Biochemist: The target is a PIN domain-containing protein from Rhodobacterales: MKAVLDACVLYPTVLREILQGAAAAGLYDPVFSERILREWVLATAKLGADAPATAVGEAATLRAAFPRALTRERPEIEARLLLPDPNDVHVLATAIASGADAIVTFNAQDFPGHVLAAEGIARKPEILFRPPDEGL

The starting antibody Fv, numbered sequentially along each chain, is: VH: DVHLQESGPGLVKPSQSLSLTCYVTGYSIIYIESLTWIRQFPGNKLEWMGYINLDGGTTYNPSLKNRISITRDTSKNQFFLKLNSVTAEDTASYYCAAQTTDGYYDNYYWGQGTTLTVSS VL: QIVLTQSPAIMSASPGEKVTLTCSASSTVNSPFLYWYQQKPGSSPKLWIYSASKLESGVPARFSGSGSGTSYSLTISSLEAEDGASYFCHQTKGKLSTFGGGTKLEIK

This is the structural model for those sequences.
Amino acid sequence: MKAVLDACVLYPTVLREILQGAAAAGLYDPVFSERILREWVLATAKLGADAPATAVGEAATLRAAFPRALTRERPEIEARLLLPDPNDVHVLATAIASGADAIVTFNAQDFPGHVLAAEGIARKPEILFRPPDEGL
Amino acid sequence: DVHLQESGPGLVKPSQSLSLTCYVTGYSIIYIESLTWIRQFPGNKLEWMGYINLDGGTTYNPSLKNRISITRDTSKNQFFLKLNSVTAEDTASYYCAAQTTDGYYDNYYWGQGTTLTVSS
Amino acid sequence: QIVLTQSPAIMSASPGEKVTLTCSASSTVNSPFLYWYQQKPGSSPKLWIYSASKLESGVPARFSGSGSGTSYSLTISSLEAEDGASYFCHQTKGKLSTFGGGTKLEIK
């Protein structure tokens, strides 16, 4: 399974490490773009002035671990898409451009299932990537 | 499948806060991708109030932004609505509605609603 | 915020009649995020039509939805007694949602 990682699932350290571990174990193939990584880094600004610099290093580590995961931004695909928030369109465009099967996100309202399904893309909650006995 | 039931005090005095609980049974809320609060006024009008996502992130109706808070407690399997500084205009039936996914389908479940009256 | 207007507030019709309910928006809404809900007395609203024209699972084929831009409609091709309910349009744009005021459909 190939899945785009939305910035919101990269932001929390524990979840990001779980998603990285699952990818390293071959359970799925991760996909992201430079804009997704940038959104993650910028979101950390609310944690403190030094948090974005730490996140830049973490994003570099993620790129290095999964060099085939990085997908070019596709403005021409973005231009034909509609989502409830136009600022989320680049995530869906990344999924289309990479041939991803799914988008991993917390933001169900921002990625309506009927819109994703028209592109052959599922929305997956992050819980599906957790080890079986860590369930909540 | 997913069963939702709202509960609250029924009556609140003006200027106080209302607090409602959405009880979820038959399903763990860690799999509820979005939980929305909607209210229905006397005269049948519906108003979307806001929602909470899996990560605890919230989005609120701007008309309520300074008064509303939506939270959850996964250990209790519950969601909460708090609305501050209420007036008689906040008298309504309040619903919680859950969104889940089943692959490509979004599934929507509504509670039965609970009526809250704001009166002196 | 986008205002959705449904008129009239109350409509009466007999079984077998064709019924069209309208929803007008104060500005352009995106058809993929235009929804219709059915609500029967004493019950919560139920999603009925999504993406302006697609029927939710379990909705009878006599229902249809159409429209674009600022003008949308829900049509019942041959009214049945069980169709008596309030119908609401709903839209999402810019992460903000609004509902129409509803039309109560009464069966004669």

Structural biologist: Every structure and every gain or loss in binding here is a computational estimate, not a measurement.

Biochemist: Do valine in place of heavy Leu54 and serine in place of heavy Asp106 make the antibody stickier?

Structural biologist: No, it is predicted to be far less sticky. In the parent sequence, heavy Leu54 rests against target Phe106, while heavy Asp106 forms a salt bridge with target Arg123 and hydrogen-bonds to the backbone of target Gly113. Losing that charge may matter, but the mutant cannot be placed reliably, so its contacts are unknown.

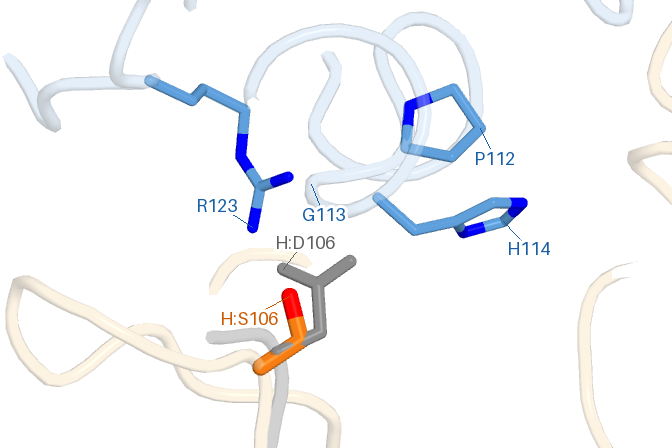
Serine in place of heavy Asp106, overlaid on the parent's pose near target Gly113 and Arg123, with the old side chain gray, the new one orange and target residues blue. Only one of the repeated predictions is pictured each time, with dashes for its possible hydrogen bonds; the text follows the consensus of the predictions, so the two can differ.

Biochemist: What is expected from arginine in place of heavy Tyr31, glutamate in place of both heavy Asp55 and light Ser51, and arginine in place of light Lys93?

Structural biologist: Binding is likely impaired. Heavy Tyr31 lies against target Ile127, which arginine only grazes. Heavy Glu55 still meets target Phe106, light Glu51 leans more on target His114, and light Arg93 stays peripheral. Elsewhere, heavy Asn53 loses its hydrogen bond to target Asn107, and light Phe33 leaves target Pro112 and Val115. No single swap can be blamed.

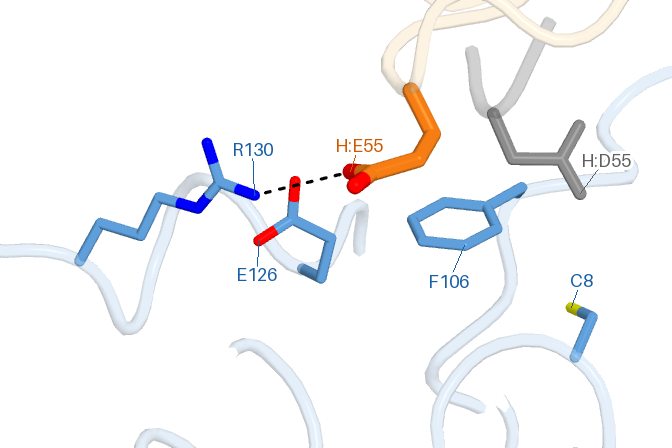
Glutamate in place of heavy Asp55, with target Phe106, Glu126 and Arg130.

Biochemist: With methionine in place of light Phe33, does it bind less or more avidly?

Structural biologist: More avidly, by prediction, and this becomes the parent sequence. Methionine keeps the ring's contacts with target Leu82, Leu83 and Pro84 but gives up Pro112 and Val115. Meanwhile, heavy Gln99 settles against target Ala108, and light Thr92 against target Pro84. A flexible hydrophobic side chain may let the antibody seat better on this nonpolar patch.

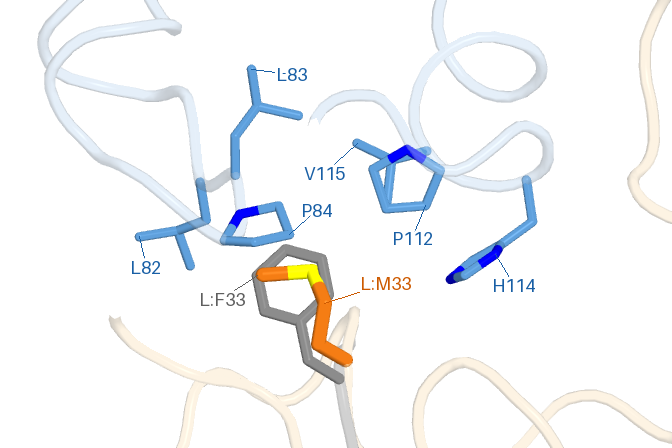
Methionine in place of light Phe33, with target Leu82, Leu83, Pro84 and Pro112.

Biochemist: Do arginine in place of heavy Leu54 and serine in place of heavy Thr101 make it stickier?

Structural biologist: Yes, it is modelled as stickier, and both swaps carry forward. Heavy Leu54 only skims target Phe106 and Pro125 in the parent sequence, whereas arginine lies along target Pro125 and Ile127 and forms a salt bridge with Glu126. Heavy Gln99 also gains a hydrogen bond to the backbone of target Ala108. Either residue at heavy 101 hardly reaches target Arg123, so arginine's long stem and charged tip are the likelier explanation, though neither swap appears alone.

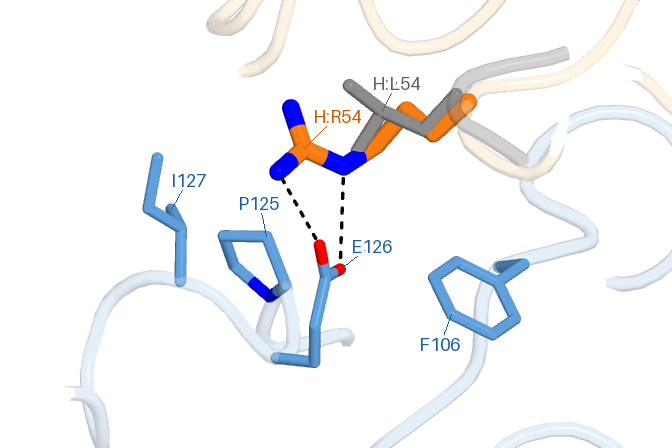
Arginine in place of heavy Leu54, with target Phe106, Pro125, Glu126 and Ile127.

Biochemist: Give me the expected outcome of aspartate in place of heavy Glu33, isoleucine in place of heavy Leu35, glutamine in place of heavy Asn53 and leucine in place of light Met33.

Structural biologist: Binding is likely improved, and all four join the parent sequence. Heavy Gln53 keeps the hydrogen bond to target Asn107 and, being longer, also packs against target Asn107 and Gln109 and bonds to the backbone of Ala108 and Gln109. Heavy Asp33 preserves the salt bridge to target Arg123, heavy Ile35 makes no lasting contact, and light Leu33 trades target Leu82 for Pro112. Glutamine's reach plausibly helps, but the credit cannot be separated.

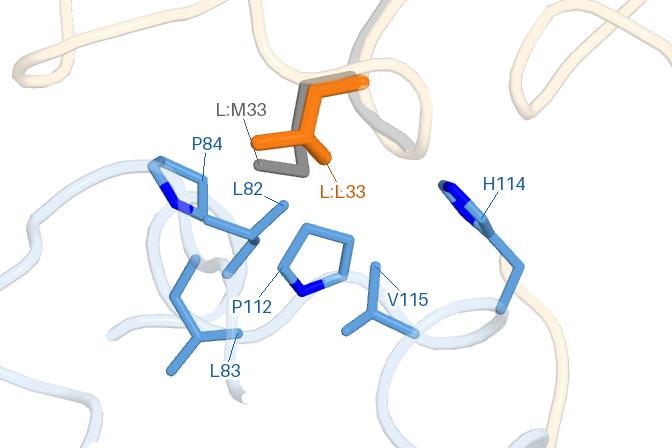
Leucine in place of light Met33, with target Leu82, Leu83, Pro84 and Pro112.

Biochemist: Does arginine in place of both heavy Gln53 and light Lys95 make it bind less or more avidly?

Structural biologist: Far less avidly, as computed. Heavy Arg53 rests on target Phe106 and Asn107 without glutamine's hydrogen bonds, perhaps being too bulky for that loop. Light Lys95 forms salt bridges with target Asp85 and Asp110, while arginine keeps only the latter despite its equal charge.

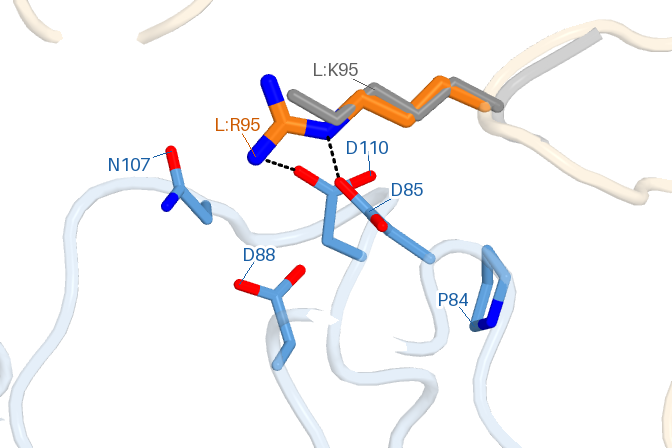
Arginine in place of light Lys95, with target Pro84, Asp85 and Asp110.

Biochemist: Is it stickier with glutamine in place of heavy Asp33 and threonine in place of heavy Gln53?

Structural biologist: No, the prediction is less sticky. Neutral heavy Gln33 still meets target Ala108 but loses the salt bridge to Arg123. Heavy Thr53 merely brushes target Phe106 and Gln109, apparently too short to supply glutamine's hydrogen bonds.

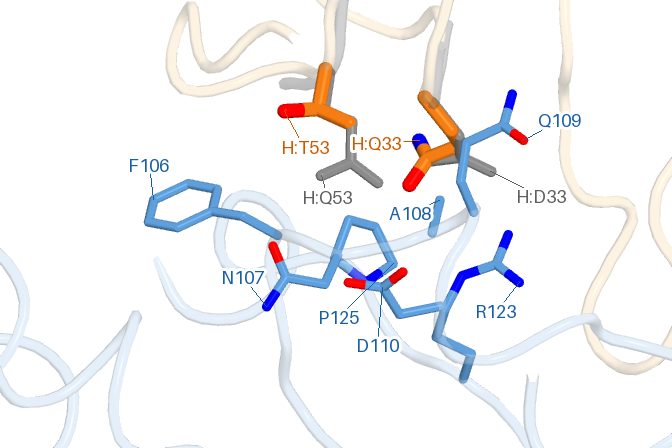
Glutamine in place of heavy Asp33 and threonine in place of heavy Gln53, with target Asn107, Gln109 and Arg123.

Biochemist: What should we expect from asparagine in place of heavy Gln53 and leucine in place of heavy Arg54?

Structural biologist: Binding is likely impaired by restoring these starting residues. Heavy Asn53 retains only the hydrogen bond to target Asn107. Heavy Leu54 loses the salt bridge to target Glu126 and most of the packing nearby. Reach seems useful on this loop.

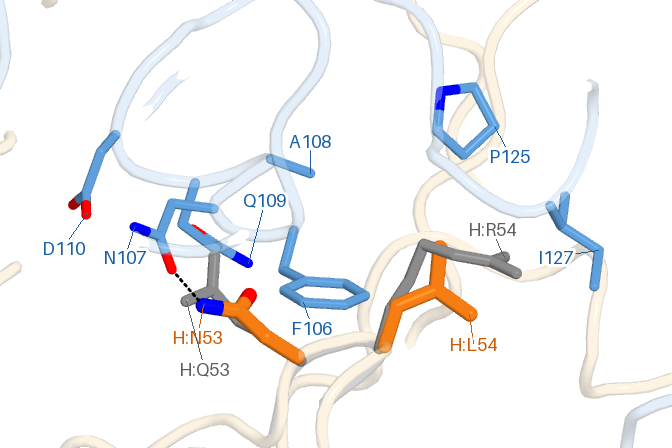
Asparagine in place of heavy Gln53 and leucine in place of heavy Arg54, with target Phe106, Asn107 and Pro125.

Biochemist: Take glutamate in place of heavy Asp33, asparagine in place of heavy Ser34, and arginine in place of both heavy Gln53 and light Lys95. Is binding less or more avid?

Structural biologist: Much less avid, by prediction. Heavy Glu33 misses the salt bridge to target Arg123 here, heavy Asn34 and Thr36 lack the hydrogen bonds to target Gln109, and heavy Arg53 holds only target Asn107. Light Arg95 adds a salt bridge to target Asp88, which apparently cannot compensate.

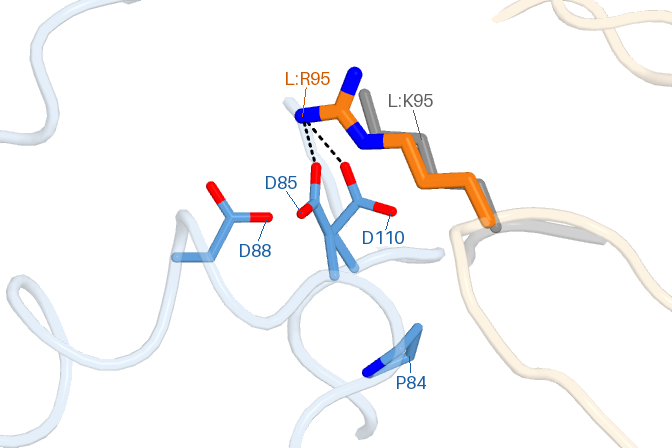
Arginine in place of light Lys95, with target Asp85, Asp88 and Asp110.

Biochemist: Do serine in place of light Leu33 and asparagine in place of light Tyr35 make it stickier?

Structural biologist: No, it is modelled as far less sticky. Light Leu33 covers target Leu83, Pro84 and Pro112, but serine scarcely reaches Pro84. Asparagine loses tyrosine's contact with target His114. Small polar groups probably leave this surface underfilled, and heavy Gln53 also loses its bonds to the target backbone.

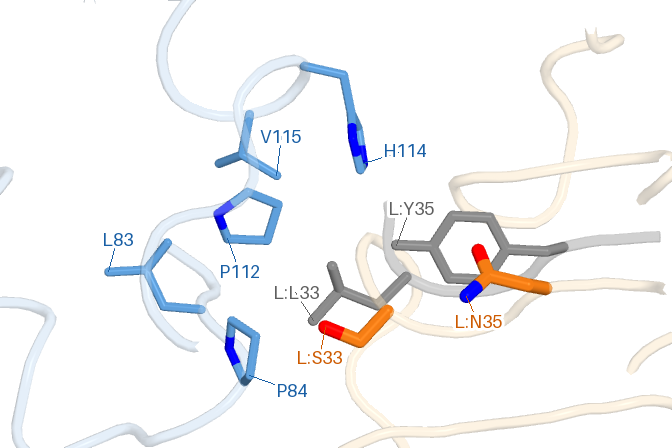
Serine in place of light Leu33 and asparagine in place of light Tyr35, with target Pro84, Pro112 and His114.

Biochemist: What is the expected result of aspartate in place of heavy Ser34 and isoleucine in place of heavy Arg54?

Structural biologist: Binding is likely much impaired. Heavy Asp34 keeps serine's contacts with target Gln109, though burying a charge could be costly. Heavy Ile54 retains target Phe106 but loses Pro125, Ile127 and the salt bridge to Glu126.

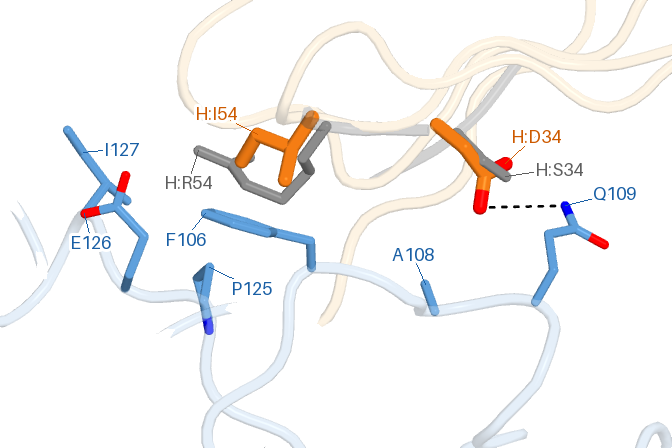
Aspartate in place of heavy Ser34 and isoleucine in place of heavy Arg54, with target Phe106, Gln109 and Glu126.

Biochemist: Does the mutant with glutamate in place of heavy Ser34 and asparagine in place of light Lys95 bind less or more avidly?

Structural biologist: Far less avidly, as computed, and with no trustworthy bound structure. I can only infer that glutamate crowds target Gln109, serine's hydrogen-bond partner, while neutral asparagine forfeits lysine's salt bridges to target Asp85 and Asp110.

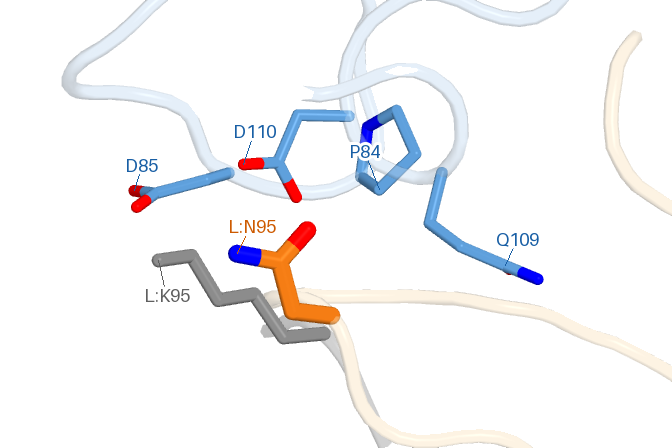
Asparagine in place of light Lys95, overlaid on the parent's pose near target Asp85 and Asp110.

Biochemist: Is it stickier with phenylalanine in place of heavy Ser34, glycine in place of light Pro32, asparagine in place of light Ser51 and alanine in place of light Gly94?

Structural biologist: No, it is predicted to be much less sticky. In the parent sequence, hydrogen bonds link heavy Ser34 to target Gln109, light Pro32 and Ser51 to target His114, and light Gly94 to target Pro84. A bulky ring or altered loop flexibility could disrupt them, but the mutant's placement is too uncertain to tell.

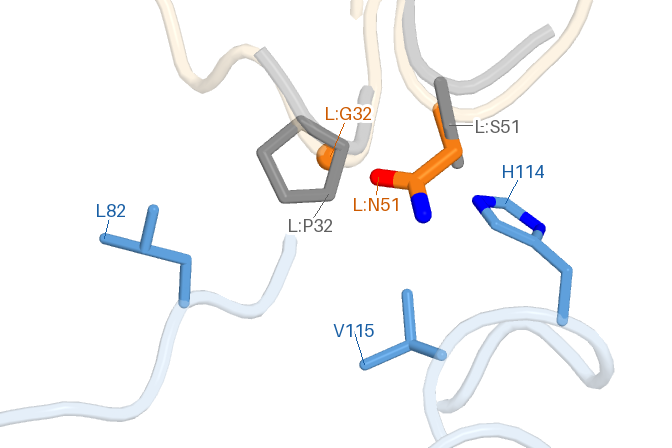
Glycine in place of light Pro32 and asparagine in place of light Ser51, with target Leu82, His114 and Val115.

Biochemist: Give me the expectation for proline in place of heavy Ser101 and valine in place of light Leu33.

Structural biologist: Binding is likely much impaired. Proline loses only a faint contact with target Arg123, though it may distort its own loop. Valine, shorter than leucine, keeps target Pro84 but loses Leu83 and Pro112. Heavy Gln53 also lets go of the target backbone, suggesting a wider shift.

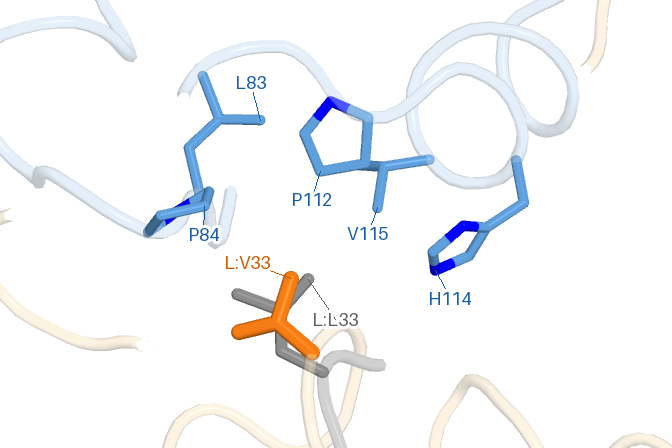
Valine in place of light Leu33, with target Leu83, Pro84 and Pro112.

Biochemist: Is binding less or more avid with glutamate in place of heavy Asp33, leucine in place of heavy Arg54, serine in place of light Asn30 and phenylalanine in place of light Leu33?

Structural biologist: Far less avid, in the prediction. Heavy Glu33 keeps the salt bridge to target Arg123, but heavy Leu54 loses target Glu126 and Ile127, and light Ser30 loosens contact with target Leu82. Light Phe33 touches more of the target than leucine does, yet light Thr92 and Lys95 lose their hold on target Pro84. Broader contact at one position need not improve the whole.

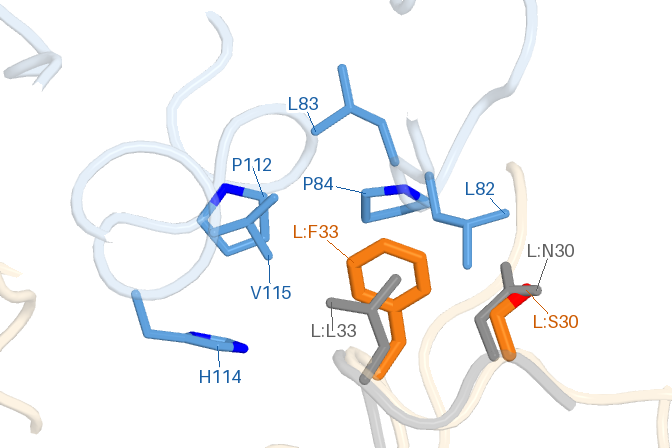
Phenylalanine in place of light Leu33 and serine in place of light Asn30, with target Leu82, Pro84 and Val115.

Biochemist: What is expected from aspartate in place of heavy Ser34 and asparagine in place of heavy Gln53?

Structural biologist: Binding is likely much impaired. In the parent sequence, both positions hydrogen-bond to the target stretch from Asn107 to Gln109. Added charge and shorter reach may undo that network, but no dependable bound structure shows it.

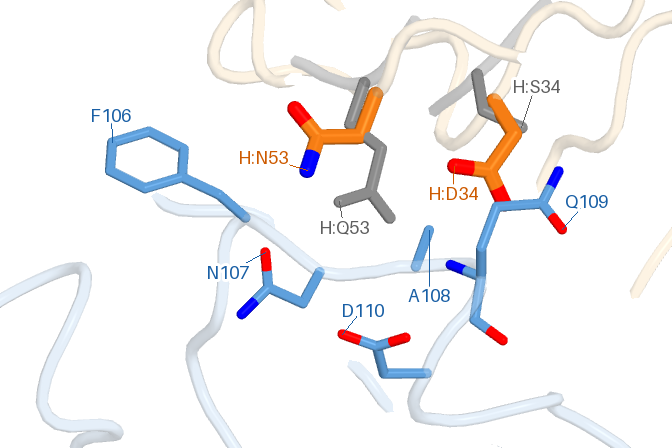
Aspartate in place of heavy Ser34 and asparagine in place of heavy Gln53, overlaid on the parent's pose near target Asn107, Ala108 and Gln109.

Biochemist: Which design comes out best overall?

Structural biologist: The one carrying heavy Asp33, Ile35, Gln53, Arg54 and Ser101 with light Leu33. It is predicted to bind far better than the start, with a confidently modelled interface: VH: DVHLQESGPGLVKPSQSLSLTCYVTGYSIIYIDSITWIRQFPGNKLEWMGYIQRDGGTTYNPSLKNRISITRDTSKNQFFLKLNSVTAEDTASYYCAAQTSDGYYDNYYWGQGTTLTVSS VL: QIVLTQSPAIMSASPGEKVTLTCSASSTVNSPLLYWYQQKPGSSPKLWIYSASKLESGVPARFSGSGSGTSYSLTISSLEAEDGASYFCHQTKGKLSTFGGGTKLEIK

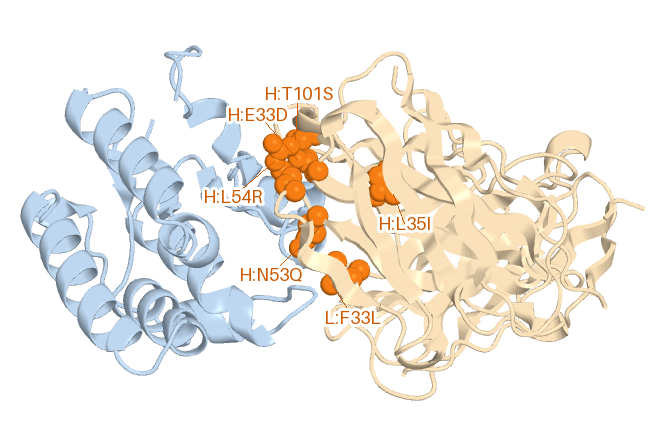
The whole final complex, with the target pale blue, the antibody pale orange and side chains that differ from the start as orange spheres.

Biochemist: What does this target want from a binder?

Structural biologist: The predictions favor neutral hydrogen-bonding side chains around target Asn107 to Gln109: glutamine at heavy 53, with small heavy Ser34 and Thr36. They also favor complementary charges, with heavy Arg54 facing target Glu126, heavy Asp33 and Asp106 facing target Arg123, and light Lys95 facing target Asp85 and Asp110. Leucine or methionine at light 33 suits the patch around target Pro84, while light Tyr35 and Tyr50 and heavy Tyr104 and Tyr105 give aromatic cover around target His114 and Ala117.

They argue against enlarging heavy Ser34, shrinking light Leu33, using arginine or shorter residues at heavy 53, and putting purely hydrophobic residues at heavy 54. Only methionine at light 33 is assessed alone, so the other preferences are inferred from combined swaps and modelled contacts.